Shaping a nanobody against the Gp4-like N-terminal domain of a DNA primase/helicase

A helical phenylalanine, touched by side chains from two loops of the starting nanobody, is the landmark of this site. The target is an Escherichia coli protein containing a bacteriophage T7-like DNA primase/helicase Gp4 N-terminal domain. All structures and outcomes here come from a structural model, so they are plausible predictions that no measurement has confirmed.

Target sequence: MHTKTNTTHARSYILAVVKAAEGQWPLILPRLVIDVPPVGQGGPCPACGGDDRFTFDDKEGRGTFICRKCPDETDAYYQAGDGLELVRRVASVRFGSPVSTYQAARLVGNVLGIVEATPTQGAI

Starting nanobody: QVQLQESGGGLVQAGGSLRLTCALSERISSSVILGWFRQPPGKEREFVASLNLMLGITHYTDSVKGRFTISRDNAENTLYLQMNSLKTEDTAVYYCAATNLLLSFHFESYAYWGQGTQVTVSS

This is the structural model for those sequences.
Amino acid sequence: MHTKTNTTHARSYILAVVKAAEGQWPLILPRLVIDVPPVGQGGPCPACGGDDRFTFDDKEGRGTFICRKCPDETDAYYQAGDGLELVRRVASVRFGSPVSTYQAARLVGNVLGIVEATPTQGAI
Amino acid sequence: QVQLQESGGGLVQAGGSLRLTCALSERISSSVILGWFRQPPGKEREFVASLNLMLGITHYTDSVKGRFTISRDNAENTLYLQMNSLKTEDTAVYYCAATNLLLSFHFESYAYWGQGTQVTVSS
């Protein structure tokens, strides 16, 4: 994580975006050019491109998914995640470099029209 | 509506350098990607480089990594492509473009295009 001040701002913004995104993931993902199969159906993973290894179930409107092959690095616990993690993962692949959860939240917040307050040193 | 105009193309010997310039007709928000594409003779338009203004991330196609640099002068409302160590394979019409689809690299997702500038790399 970042410094406590930076972490606090980033965490606040992430939580606001995640809350606003509840129930909106089927609208958000196409705006980011992220294609998912119909809910409950297997299909190609938008991050790794593998056939029939990805399911988007959108539990409780959180944009949840699983991909059996997506984390092909040393960290296998990333097989599942929520909509924000899906965005982070797809963006990381497309840019060819790690995208942070905060950066992913900025992408989603832009789609939702959420204005980000400028962080200030020691504001909390 | 923003208009884009490229300049700086020309004939250059292999191993040489060129800097392409893209003038934007008006200020654009930080919620866009600015990009360079190229169309080699007889081929489809292909992605070269992009600058995501929201995230501050640059991205390059593999064949130009380490040789080309995308940059922006916000005060002059100008996008640049510095092309070093040019190869004959870099011969193409180069286009600057813009999109508000913040994760797209395919040319069909870009809404605003320049007219193009010819770059010819001779052996």

Numbering runs sequentially along each chain and follows no antibody scheme. The phenylalanine is target F95, and binder L55, I57, L103 and F105 start out gathered around it. Every mutation is in the binder, and each candidate is built on the running best and compared with it.

L53R changes a CDR2 leucine that has no lasting contact with the target. Is it something I'd regret ordering?

Prediction: Probably, as modelled binding gets worse. The complex no longer has a reliable arrangement, so there are no contacts to explain the loss. L53 stays.

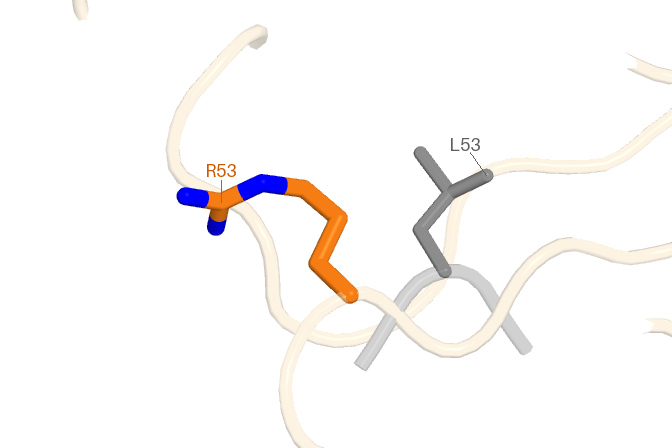
L53R, with no target residue near enough to draw; close-ups show the old side chain in gray, the new one in orange and target residues in blue. Throughout, dashed lines are the polar contacts of just the one model drawn; only those that persist from model to model count as bonds in the text.

Y110F removes the hydroxyl from a CDR3 tyrosine that makes no consistent target contact. Plainly, does it help or harm?

Prediction: It helps, and Y110F is carried forward. The phenylalanine does not engage the target either, which leaves the gain unexplained by contacts.

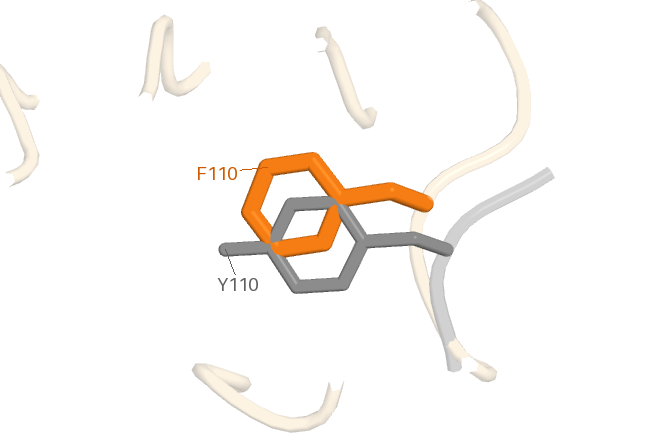
Y110F, with no target residue close enough to show.

L101I alters a CDR3 leucine that, in the running best, only grazes target R31. Might this make a weaker binder?

Prediction: A stronger one is expected, in fact, and L101I is kept. The isoleucine brushes target V33, while binder N52 eases away from target F95. Such light contact offers no clear reason, though a side chain that branches nearer the backbone may steady the loop.

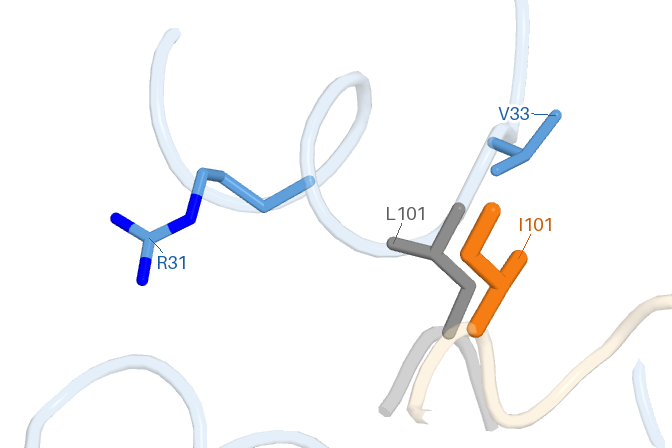
L101I beside target R31 and V33.

M54L replaces a CDR2 methionine that rests against target R106, L107 and N110 and makes a backbone hydrogen bond to R106. How does it fare against the running best?

Prediction: It fares better and is adopted. Leucine preserves all those contacts, and binder L102 now lies against target N110 too. Being less flexible than methionine, leucine may fill the same space at a smaller cost in lost motion.

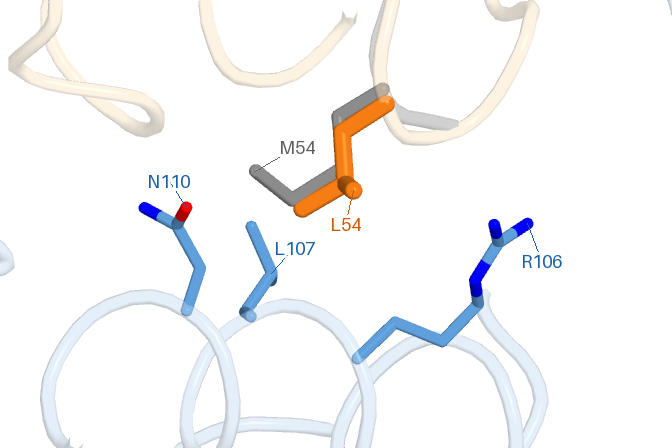
M54L with target R106, L107 and N110.

N52F puts an aromatic ring in place of a CDR2 asparagine that just reaches target F95. Would I regret ordering it?

Prediction: Very probably, as computed binding gets far worse, so N52 stays. The ring presses on target F95 and L107, but the binder shifts. Binder H59 gains a hydrogen bond to target S97, while binder S31 loses its bond to target N110, and binder L54 and L55 lose their packing on target R106 and F95 respectively. The ring seems to make room by dislodging its neighbours.

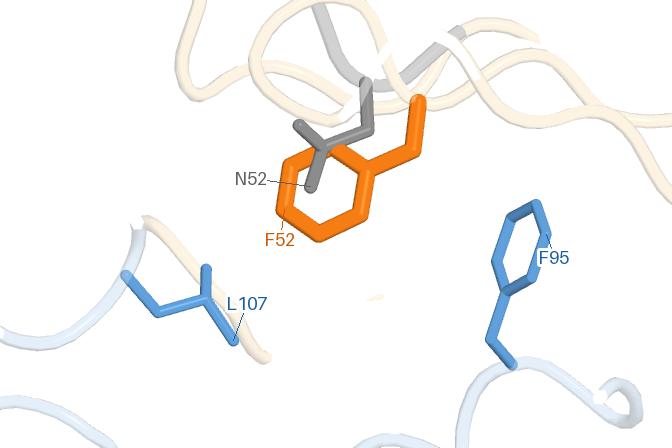
N52F with target F95 and L107.

S104D adds a negative charge where a CDR3 serine skims target V33. Is that a help or a harm?

Prediction: A harm, and the serine is retained. Aspartate makes the same faint contact. A charge beside a nonpolar valine, with no partner to offset it, may be the cost.

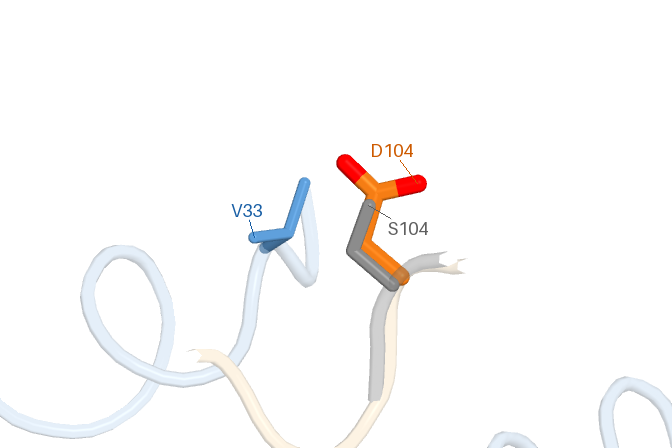
S104D next to target V33.

I57Y enlarges a CDR2 isoleucine that leans on target F95. I wonder, does this weaken the binder?

Prediction: Yes, predicted binding is weaker, and I57 remains. Tyrosine still meets F95, adds packing on target S97, and hydrogen bonds to target Q103 and the P98 backbone. However, binder F105 comes off target R94. The new polar bonds may only replace bonds to water, giving little in return for the disturbance.

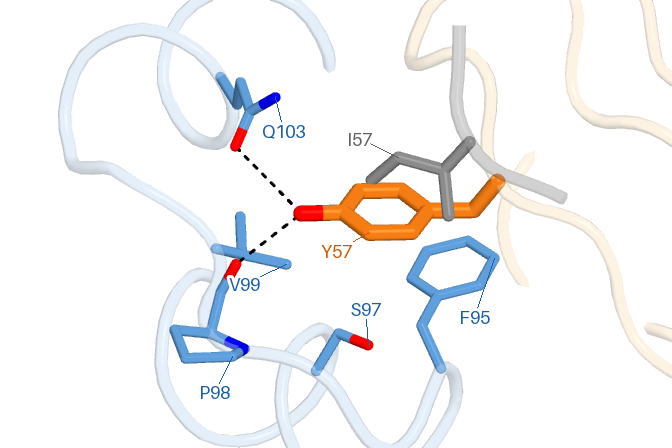
I57Y among target F95, S97, P98, V99 and Q103.

L102P/S104I changes two CDR3 residues: the leucine lies against target L107 and N110, and the serine grazes target V33. How does the pair compare with the running best?

Prediction: It fares far worse and is dropped. Proline contacts target L32 and L107 but not N110, isoleucine settles on V33, and binder S31 loses its hydrogen bond to N110. Proline may distort the loop backbone, although neither mutation is tested alone.

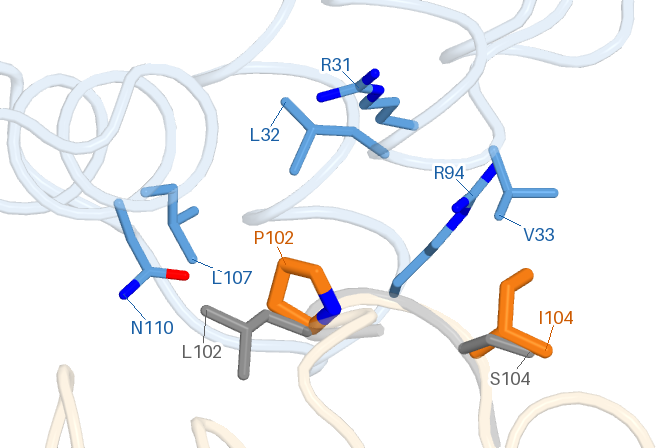
L102P/S104I with target R31, L32, V33, R94, L107 and N110.

S31K/L54V replaces the CDR1 serine that hydrogen bonds to target N110 and the CDR2 leucine that covers target R106, L107 and N110. Is this an order I'd regret?

Prediction: Most likely, since expected binding falls sharply, and neither mutation is kept. Lysine rests on N110 without the hydrogen bond. Valine keeps the packing and backbone bond to R106 but no longer reaches L107 or N110. Its shorter reach is a plausible cause, but the lysine may share the blame.

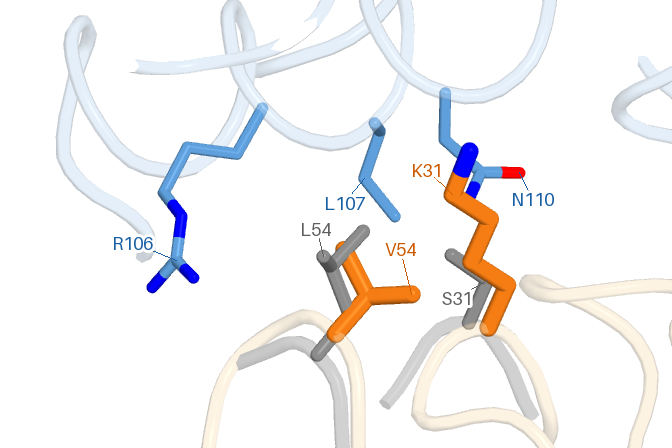
S31K/L54V with target R106, L107 and N110.

I57R/S104D puts charges in place of the isoleucine on target F95 and the serine near target V33. Put simply, does it help or harm?

Prediction: It harms, so the running best stands. Arginine touches F95 and hydrogen bonds to target S97, P98 and Q103. Aspartate sits more closely on V33, and binder N52 on F95. S104D is already unfavorable alone, so the arginine's own effect is uncertain, but its extra bonds do not rescue the pair.

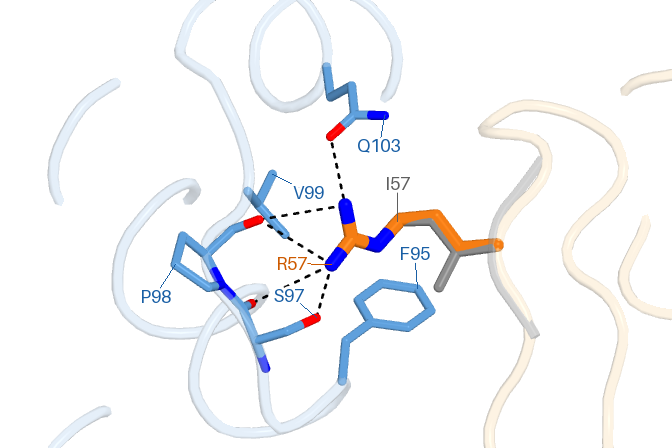
I57R among target F95, S97, P98, V99 and Q103.

L103I reshapes a CDR3 leucine that nestles against target A91, F95 and L107 and makes a backbone hydrogen bond to target R94. Could this give a weaker binder?

Prediction: Yes, modelled binding weakens, and L103 stays. Isoleucine keeps those contacts and adds packing on target L32, I34 and R94, while binder I101 closes on target V33. The contacts do not account for the loss; branching next to the backbone may fit this hollow less comfortably.

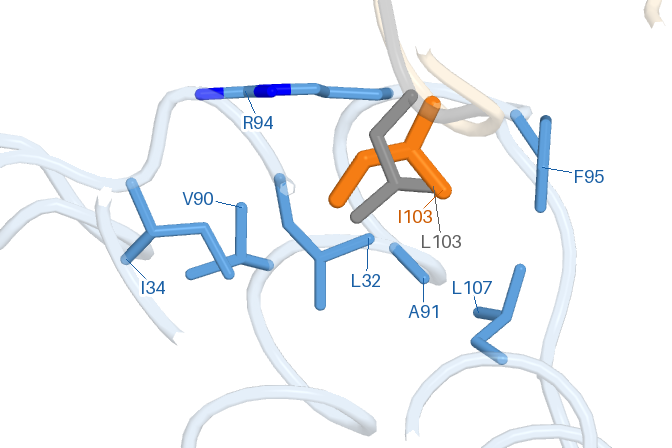
L103I with target L32, I34, V90, A91, R94, F95 and L107.

L103Y brings a large ring with a polar tip to that same leucine's place against target A91, F95 and L107. How does it fare?

Prediction: Far worse, and it is set aside. Tyrosine contacts only target V33, giving up the original packing and the backbone bond to target R94. Binder L102 also leaves target N110. The ring is probably too big for the space that leucine fits.

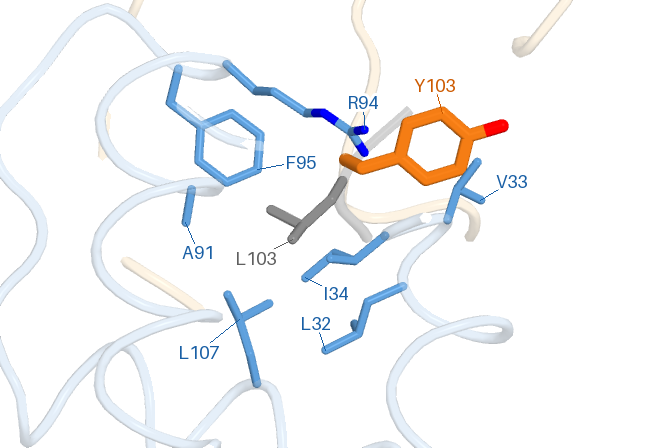
L103Y with target L32, V33, I34, A91, R94, F95 and L107.

V32N/I33V changes two binder CDR1 residues, neither in regular contact with the target. Would I be sorry to have ordered it?

Prediction: No, computed binding improves, and both mutations are carried forward. Binder N32 hydrogen bonds to target N110 as binder S31 lets go, while binder V33 stays out of contact. Binder N52 gains packing on target F95, and binder L102 on target L32. The loops may be seated better, but neither mutation can be credited alone.

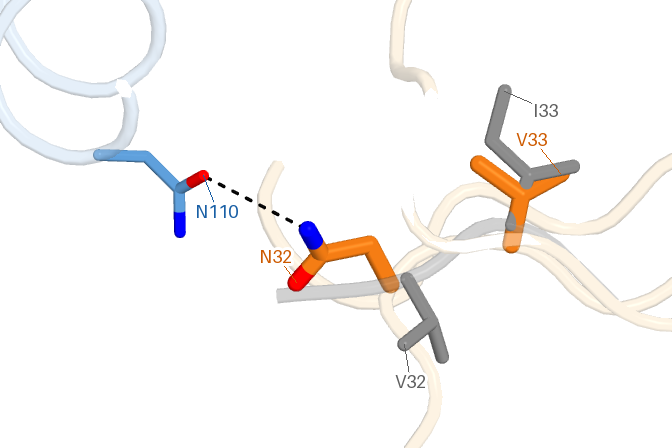
V32N/I33V near target N110.

N32L swaps that binder asparagine, hydrogen bonded to target N110, for a nonpolar residue of similar size. Does it help or harm?

Prediction: Neither, really, so N32 stays. Leucine only brushes N110, which suggests that this hydrogen bond is dispensable and is unlikely to explain the preceding gain by itself.

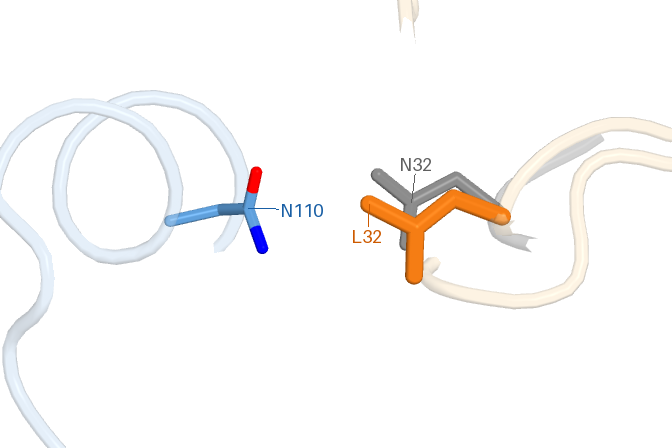
N32L near target N110.

L55I/H106A alters a CDR2 leucine lying on target F95, Q103 and L107, and a CDR3 histidine with no stable target contact. Might the binder be weaker for it?

Prediction: No, expected binding is about equivalent, and the running best is unchanged. Isoleucine holds the same partners and adds a backbone hydrogen bond to Q103, alanine stays clear of the target, and binder L103 picks up target I34. Both mutations may be tolerated, or their effects may cancel.

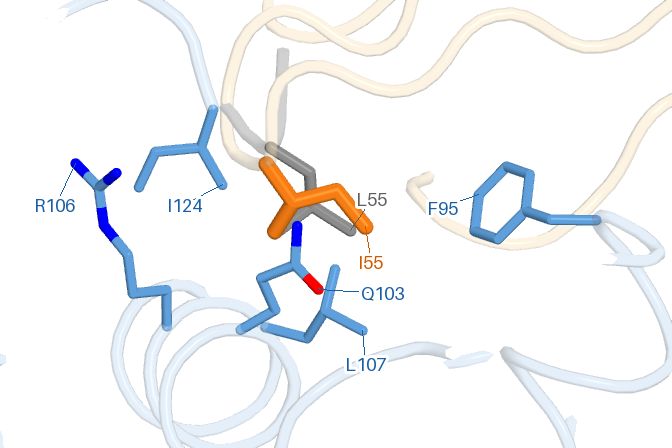
L55I with target F95, Q103, R106, L107 and I124.

The best design overall carries V32N/I33V/M54L/L101I/Y110F. It is predicted to be far better than the start, and its interface is modelled with confidence.

Final nanobody: QVQLQESGGGLVQAGGSLRLTCALSERISSSNVLGWFRQPPGKEREFVASLNLLLGITHYTDSVKGRFTISRDNAENTLYLQMNSLKTEDTAVYYCAATNILLSFHFESFAYWGQGTQVTVSS

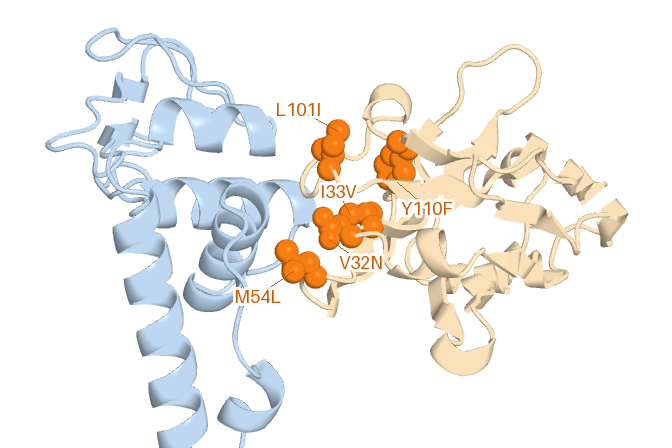
The whole final complex, with the target in pale blue, the binder in pale orange and side chains that differ from the start as orange spheres.

The predictions favor a binder that covers target F95 and L107 with well-fitted nonpolar side chains. In CDR3, that means leucine at 103, with its backbone bond to target R94, supported by L102 and F105. In CDR2, it means leucine at 54 to span target R106, L107 and N110, leucine or perhaps isoleucine at 55, and isoleucine at 57. Binder N52 suits the space beside F95, and binder H59 bonds to the target backbone at R94 and F95. Binder position 32 accepts asparagine or leucine, and I101 and F110 are favored despite little or no target contact.

The predictions argue against the aromatic replacements tried at binder positions 52, 57 and 103, isoleucine at 103, arginine at 53, aspartate at 104, and the pairs L102P/S104I and S31K/L54V. Extra contacts or hydrogen bonds alone are a poor guide here, and the favored designs preserve the existing fit around target F95 and L107.